Client: The target is an RNA polymerase sigma factor from Lactobacillaceae, possibly a single domain of it: MELRGYLIKRGASLEVAEDIVQDTFMKVLEMELVLPPEKLRPYLYRIVWSTYIDWCRRENRWEQLVNEALGPNLETTSFPTSPFLIELTGSLRRLRPHEQQLLVYRYHQRWSMRRIARVLGTSPAAVKMRLQRLQRKLRKYLEED
The starting design is a minibinder of 85 residues: SDDREFVKELKLKSGYTLKLYKSKVNGKSVYELEIYDKNGNQVPPSVELEYDEDDDDFDVIYTDPNFSPSQEAFFILLVQILLIP

Backbone model:
């Protein structure tokens, strides 16, 4: 299955990948979610990925998690060798590990500022300021001089 | 799309250009991100996001159906990069 293969490519065991995908489908069916077909697949990928991220966090696999979420393992179906995606990936890898981790929490896990602040032992305002600094740093890496 | 407002443009070192547009749908801000290659041709993907003011976050309305969650995350990040002062 495509979702299962996606997780396996990113380091999940077959058993973990199967459990996560099964749990995701059960959740979707129980919620009676109504989405257009073009939005359902991205939604499913979001759920399985966030579930896997949570599993990795519980298993203390932070370094692997950051590399899988933001590293060169990013896939595209339309243009796998696109200079645009290569530039994005390269810019993200120039960030420090803690900076990359913050982006995983915010953008892959979709954690609120309050949840990130609690995990990092800081305030939501401080998290927002750190995210803005990262966004400006990435813009500088990407922007034409 | 019809009454959308141009928000910002960012030219990348690769020669690609990001263009961000904003519109209002049902009282909520909707952002559209478009990507242009070196020749000025629009290339996939096209991404539409709805801004959630309560959570200071974005909900994906539309994206390429073959996108992974990691690719979606990058495009949400790009929209925020374009929006910061």
């Amino acid at each position: 299955m495509e979702l299962r293969g996606y997780l396996i490519k990113r380091g999940a065991s077959l058993e973990v990948a199967e459990d996560i995908v099964q749990d995701t489908f059960m959740k979707v069916l129980e919620m009676e979610l109504v989405l257009p077909p073009e939005k359902l697949r991205p939604y499913l990928y979001r759920i399985v990925w966030s579930t896997y991220i949570d599993w990795c966090r519980r298993e203390n696999r932070w370094e692997q998690l950051v590399n899988e979420a933001l590293g060169p393992n990013l896939e595209t179906t339309s243009f796998p060798t696109s200079p645009f995606l290569i530039e994005l990936t390269g810019s993200l890898r120039r960030l420090r590990p803690h900076e990359q981790q913050l982006l995983v929490y915010r953008y892959h896990q979709r954690w609120s500022m309050r949840r990130i602040a609690r995990v990092l032992g800081t305030s939501p305002a401080a998290v927002k300021m750190r995210l803005q600094r990262l966004q400006r740093k990435l813009r500088k890496y990407l922007e034409e001089d | 799309s019809d009454d959308r407002e141009f928000v910002k443009e960012l030219k990348l070192k690769s020669g690609y250009t990001l263009k961000l547009y904003k519109s209002k749908v049902n009282g909520k801000s909707v952002y559209e991100l478009e990507i242009y290659d070196k020749n000025g041709n629009q290339v996939p993907p096209s991404v539409e996001l709805e801004y959630d003011e309560d959570d200071d976050d974005f909900d994906v309305i539309y994206t390429d159906p073959n996108f992974s969650p990691s690719q979606e995350a990058f495009f949400i990040l790009l929209v925020q990069i374009l929006l910061i002062p």
Structures and outcomes here are all computed by a prediction model; no assay has measured any binding. The first variant is S14E, in the binder's loop after strand 1. How does it fare?

Consultant: It is expected to bind about as well as the starting design, which stays the current lead. Ser14 hydrogen-bonds to the target's Glu87 through both its side chain and its backbone; Glu14 keeps no steady contact. Two acids probably repel each other here. A new salt bridge from the binder's Glu72 to the target's Arg46 may offset part of the loss.

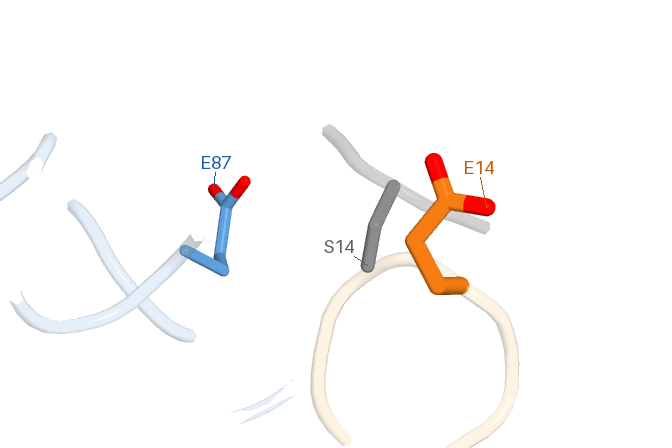
S14E near the target's Glu87, with the old side chain in gray, the new one in orange and the target residue in blue. Each close-up shows one of several predicted models, with close polar atoms joined by dashes; some don't hold up in repeat predictions, and the text doesn't count them.

Client: Next is P44T, in a binder loop where Pro44 has no steady target contact.

Consultant: No real change is predicted, so the current lead stands. Thr44 now rests against the target's Phe79, and the binder's Asp59 gains a salt bridge to Arg110. The added contacts look too marginal to matter, though that is an inference.

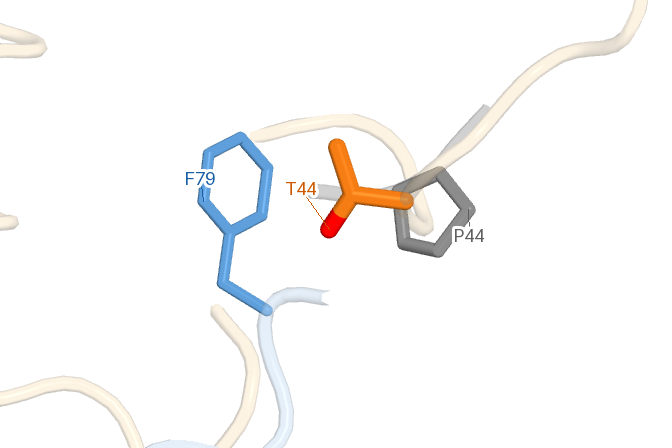
P44T beside the target's Phe79.

Client: What about I81D, near the end of the binder's helix 1?

Consultant: This variant is expected to be a far weaker binder, and it is dropped. Ile81 lies against the target's Gln135, Leu138 and Arg139, and its backbone hydrogen-bonds to Arg139. With Asp81 the model finds no placement it trusts, so no new contacts can be read. The likely reason is that a charged side chain gives up the greasy contact with Leu138, and the nearby arginine doesn't make up for it.

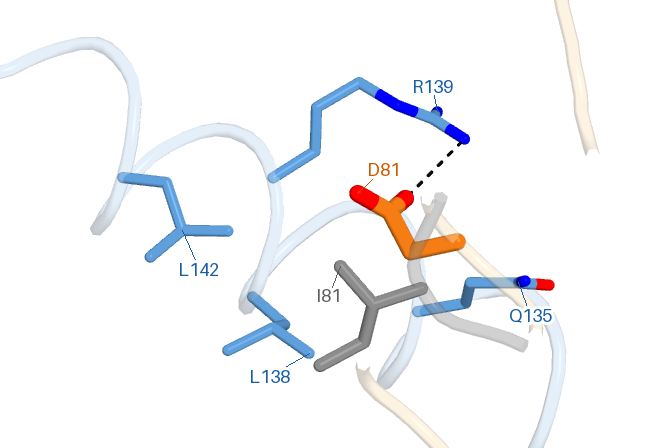
I81D near the target's Gln135, Leu138, Arg139 and Leu142.

Client: Now four edits together: L12V on strand 1, and I76Y, L78R and Q80A on helix 1.

Consultant: Far weaker binding is predicted, and the current lead is kept. Before the edits, Leu12 packs against the target's Phe84 and Leu142, Ile76 against Tyr107, and Leu78 against Leu88, while Gln80 hydrogen-bonds to Tyr107 and Gln135. Afterwards the complex has no reliable placement. Putting a charge at 78, opposite a leucine, is a plausible cause, but the four edits can't be separated.

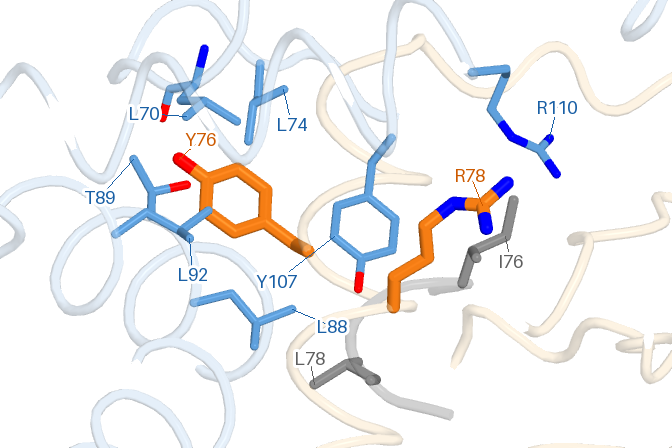
I76Y and L78R, laid onto the earlier design's pose, near the target's Leu70, Leu74, Leu88, Thr89, Leu92, Tyr107 and Arg110.

Client: The next variant pairs L10V on strand 1 with L78K on helix 1.

Consultant: Again, the variant is expected to be a much weaker binder and isn't carried forward. Leu10 covers the target's Arg139 and Glu143, and Leu78 sits on Leu88. The pair leaves no dependable pose. Lys78 would bring a charge to a greasy spot, which probably hurts, but L10V may share the blame.

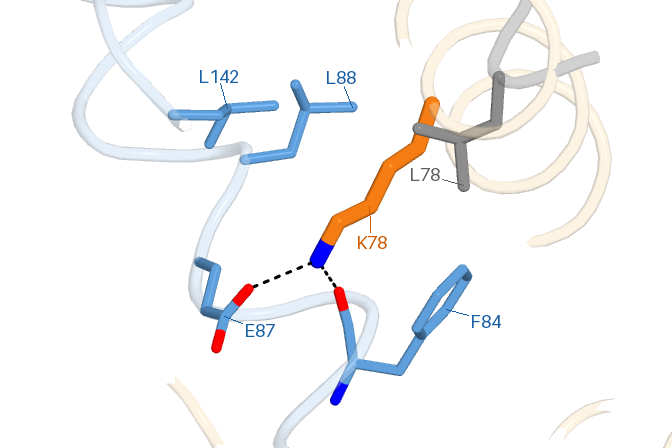
L78K near the target's Phe84, Glu87, Leu88 and Leu142.

Client: Q80L changes one helix 1 residue from polar to greasy. What happens?

Consultant: The prediction is a weaker binder, so Gln80 stays. Gln80 hydrogen-bonds to the target's Tyr107 and Gln135 and also packs on Tyr107. Leu80 keeps only the packing. Losing those polar partners is the likely cost, since leucine's side chain can't hydrogen-bond.

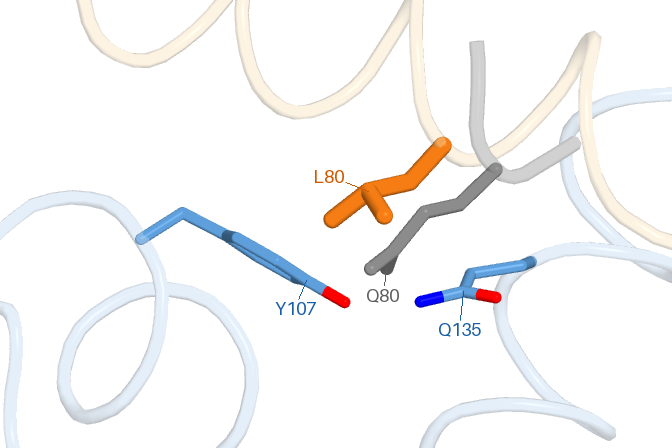
Q80L near the target's Tyr107 and Gln135.

Client: Another set of four: F58E on strand 5, P65L and F67Y in the loop that follows, and A73S on helix 1.

Consultant: The set is predicted to bind far more weakly, and none of it is kept. Phe58 hydrogen-bonds to the target's Arg110 through its backbone, and Ala73 packs on Tyr107 and His108; Pro65 and Phe67 have no steady contact. No trustworthy pose remains. Swapping a large aromatic for an acid at 58 may disturb the binder itself, but nothing here isolates that edit.

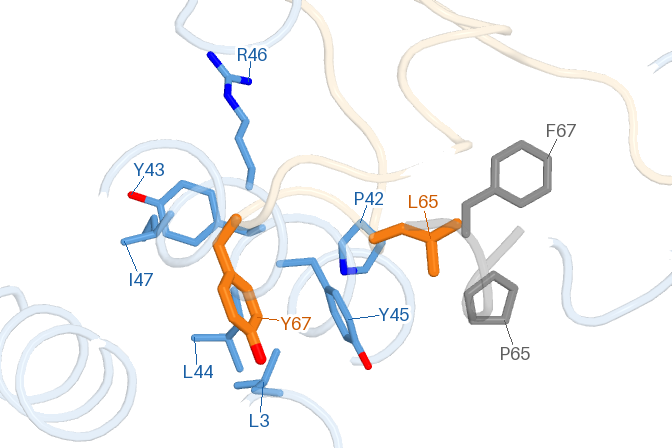
P65L and F67Y, laid onto the earlier design's pose, near the target's Leu3 and the stretch from Pro42 to Ile47.

Client: P69F puts an aromatic at the start of helix 1. Does it help?

Consultant: It is expected to make no real difference, and the current lead remains. Pro69 touches the target's Trp49; the larger Phe69 also reaches Arg46 and His108. Elsewhere, the binder's Tyr16 loses its packing on Pro83, which may cancel some of the gain.

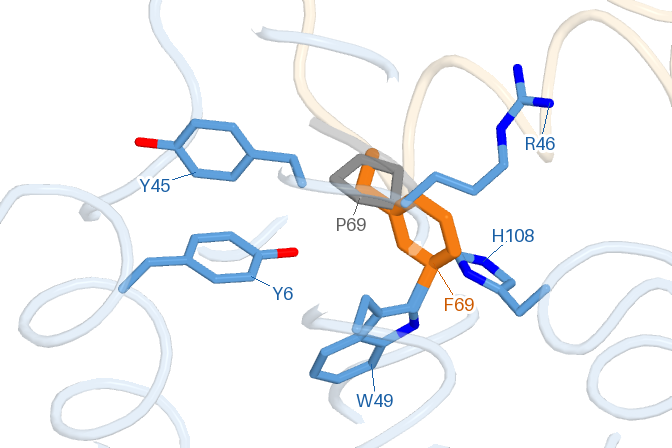
P69F near the target's Tyr6, Tyr45, Arg46, Trp49 and His108.

Client: And I61V, in the loop after strand 5?

Consultant: About equal binding is predicted, with no change of lead. Neither Ile61 nor Val61 has a steady target contact. The edit trims a greasy side chain only slightly, so a flat result seems reasonable.

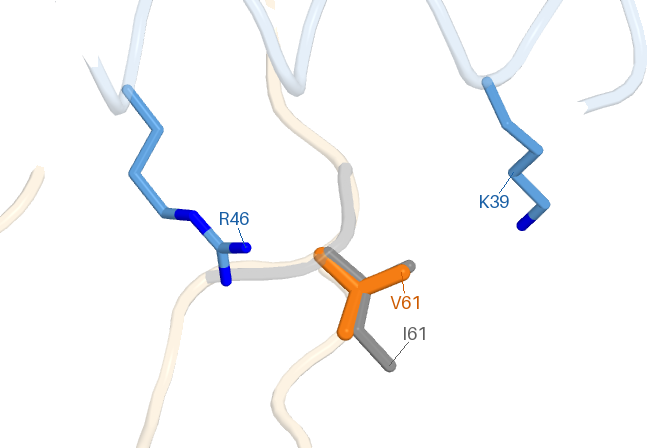
I61V near the target's Lys39 and Arg46, with the old binder laid onto the new pose.

Client: L10Q on strand 1 now comes with L77Y on helix 1.

Consultant: A far weaker binder is expected, and both leucines stay. Leu10 packs on the target's Arg139 and Glu143; Leu77 packs on Leu103, Tyr107 and Leu138. The variant has no confident placement. Tyrosine is larger and more polar than leucine and may not suit that greasy site, though L10Q could equally be at fault.

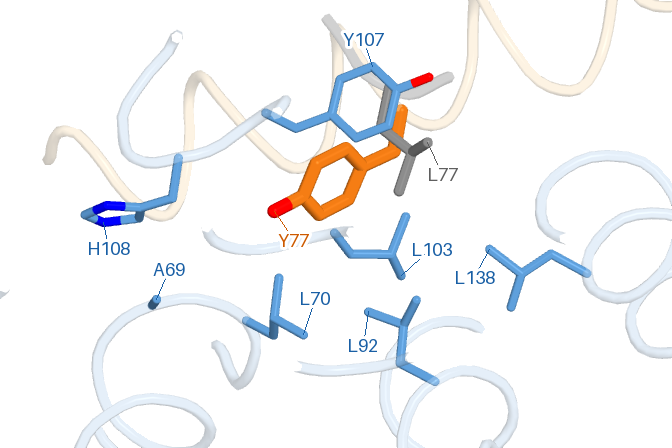
L77Y near the target's Ala69, Leu70, Leu92, Leu103, Tyr107, His108 and Leu138.

Client: Back to position 44, this time with P44Q.

Consultant: This one is expected to be a stronger binder, and P44Q is carried forward in the new current lead. The contacts don't explain why: Gln44 only grazes the target's Ser82, and several contacts elsewhere disappear. A salt bridge from the binder's Asp59 to Arg110 appears, but P44T and P69F gained it too without any predicted benefit.

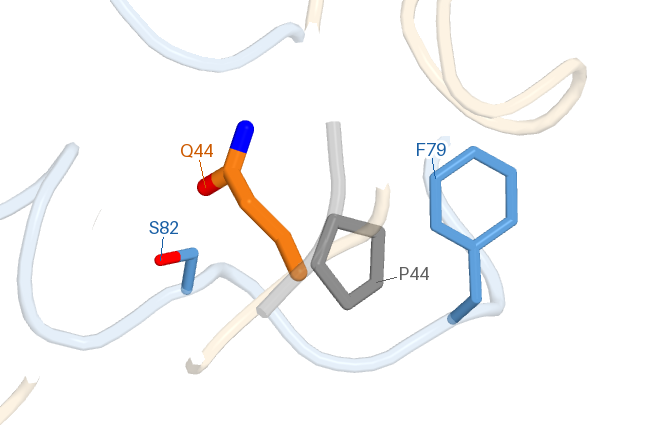
P44Q near the target's Phe79 and Ser82.

Client: With P44Q in place, Q80F tries an aromatic at position 80.

Consultant: Weaker binding is predicted, so Gln80 is retained. Phe80 still packs on the target's Tyr107 but loses the hydrogen bonds to Tyr107 and Gln135. As with Q80L, the missing polar contact is the probable reason; being aromatic doesn't replace it.

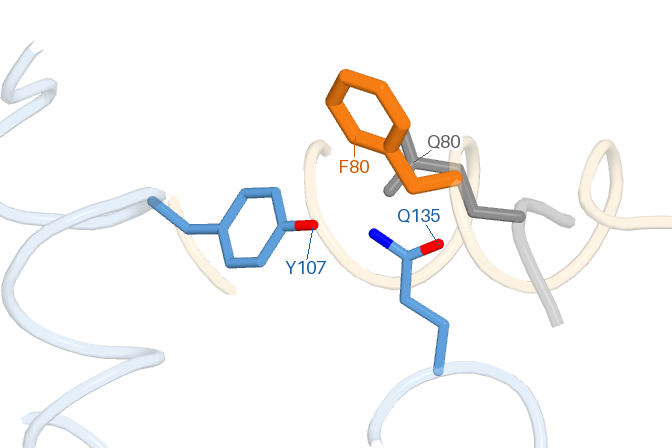
Q80F near the target's Tyr107 and Gln135.

Client: Next come L12F on strand 1 and I84V in the loop after helix 1.

Consultant: Together they are expected to give a stronger binder, and both join the current lead. Phe12 still packs on the target's Leu142, though its contact with Phe84 is no longer listed. Val84 keeps all of Ile84's contacts: Gln132, Gln135, Arg136 and a backbone hydrogen bond to Arg139. Both edits keep the side chains greasy, which probably suits these sites, but the gain can't be assigned to either one.

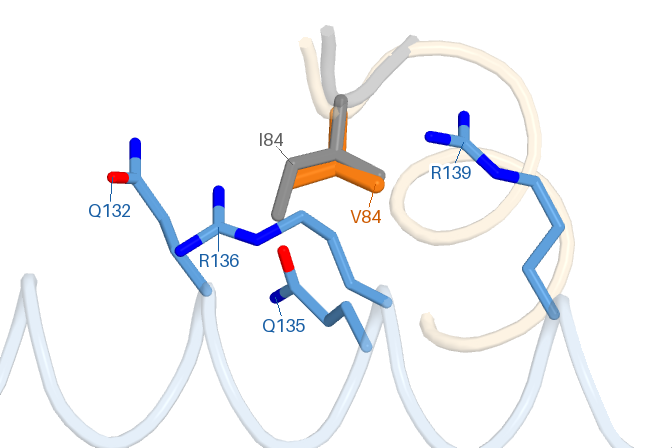
I84V near the target's Gln132, Gln135, Arg136 and Arg139, with the old binder laid onto the new pose.

Client: D59T on strand 5 and F67L in the following loop are tried as a pair.

Consultant: The pair is predicted to bind about as well as the current lead, which is unchanged. Asp59 forms a salt bridge with the target's Arg110, while Thr59, having no charge, just brushes it. Phe67 has a faint contact with Tyr6, and Leu67 has none that lasts. The salt bridge therefore seems to contribute little, unless F67L hides its loss.

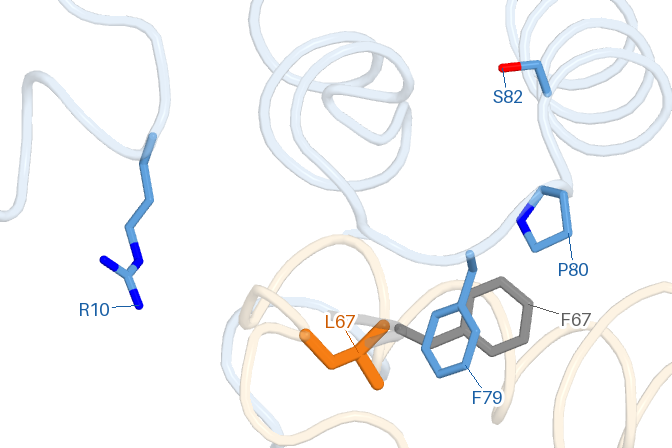
F67L near the target's Arg10, Phe79, Pro80 and Ser82.

Client: S70E and F74M both fall on helix 1. What do they do?

Consultant: Little change is expected, and neither is adopted. Glu70 forms a salt bridge with the target's Arg10 and packs on Ala69 and His108, which Ser70 only skims. Met74 stays among leucines, trading Leu74 for Leu70 while keeping Leu85, Leu88 and Leu92. Methionine is also greasy, which may be why the swap is tolerated.

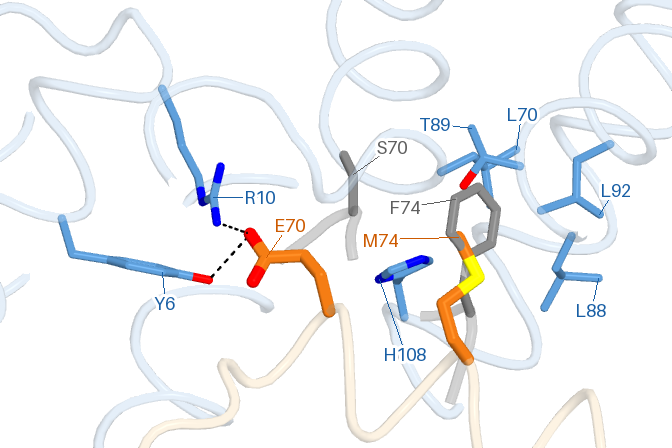
S70E and F74M near the target's Tyr6, Arg10, Leu70, Leu88, Thr89, Leu92 and His108.

Client: L10F is now tested alone on strand 1.

Consultant: It is expected to be a weaker binder, so Leu10 stays. Phe10 keeps the contacts with the target's Arg139 and Glu143 and adds Leu142, so the contact list doesn't account for the drop. The extra bulk may fit poorly, but that is only a guess.

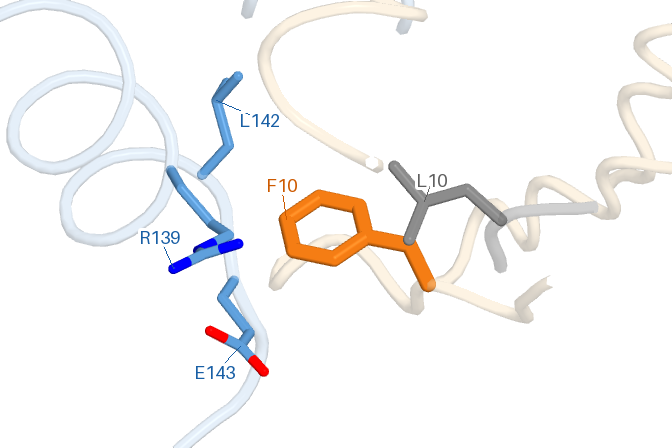
L10F near the target's Arg139, Leu142 and Glu143.

Client: Four helix 1 edits arrive together: Q71E, F74M, I76R and Q80H.

Consultant: The combination is predicted to be a stronger binder, and all four edits enter the current lead. Glu71 still packs on the target's Leu85, and Met74 sits on Leu85, Leu88 and Thr89. Arg76 packs on Tyr107 as Ile76 did and hydrogen-bonds to its backbone, despite lying near the like-charged Arg110. His80 keeps a hydrogen bond to Tyr107 and packs on Gln135. That retained polar contact may help, but no single edit can be credited.

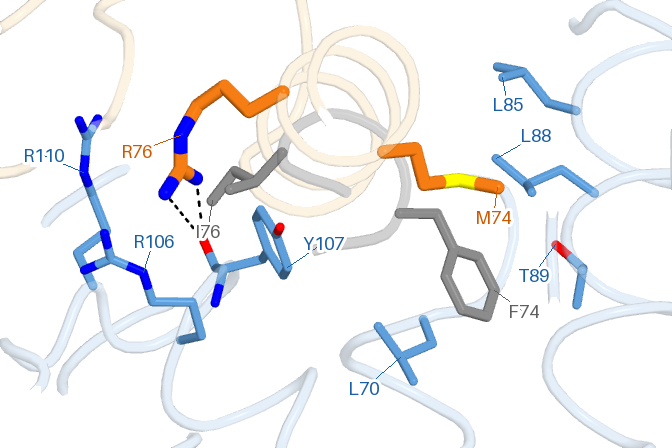
F74M and I76R near the target's Leu70, Leu85, Leu88, Thr89, Arg106, Tyr107 and Arg110.

Client: Which design is best overall, then?

Consultant: The last one, carrying L12F, P44Q, Q71E, F74M, I76R, Q80H and I84V. It is expected to be a far stronger binder than the starting design: SDDREFVKELKFKSGYTLKLYKSKVNGKSVYELEIYDKNGNQVQPSVELEYDEDDDDFDVIYTDPNFSPSEEAMFRLLVHILLVP

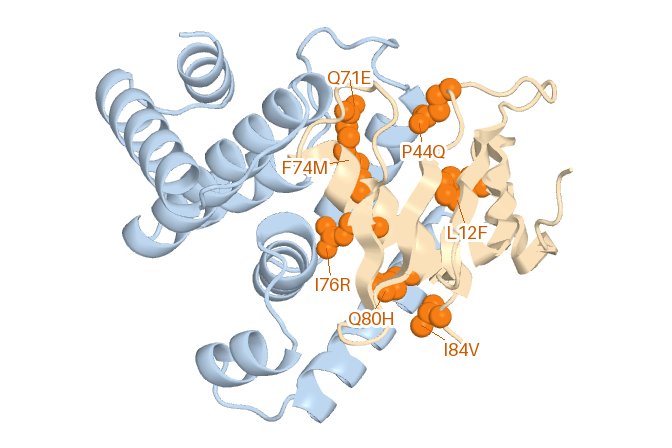
The whole final complex, with the target in pale blue, the binder in pale orange and the side chains that differ from the start as orange spheres.

Client: What does this target want from a binder?

Consultant: The predictions favor a greasy core on helix 1 and strand 1. Leu77, Leu78 and Ile81 meet the target's Phe84, Leu88, Tyr107 and Leu138. An acid at 81 is very costly on its own. Lys or Arg at 78 and Tyr at 77 appear only in failing combinations, so avoiding them is sensible but less certain. Leu10 is best left alone: Phe is predicted to be worse, and Val and Gln occur only in poor pairs. Phe at 12 and Val at 84 look suitable, though they were tested together.

Position 80 needs a side chain that packs on Tyr107 and can also hydrogen-bond. Gln does this, and His does so within a successful set, while Leu and Phe alone are predicted to weaken binding. Arg at 76 appears acceptable beside Tyr107, and Met at 74 suits the leucine-rich surface, though neither has been shown to help by itself.

At the edges, the predictions are more forgiving. Glu at 14, Phe at 69 and Val at 61 change little, and new contacts there or at 44 don't reliably bring a gain. Gln at 44 is favored for reasons the contacts leave open. Above all, avoid placing charge against the greasy core or removing the polar contact at 80.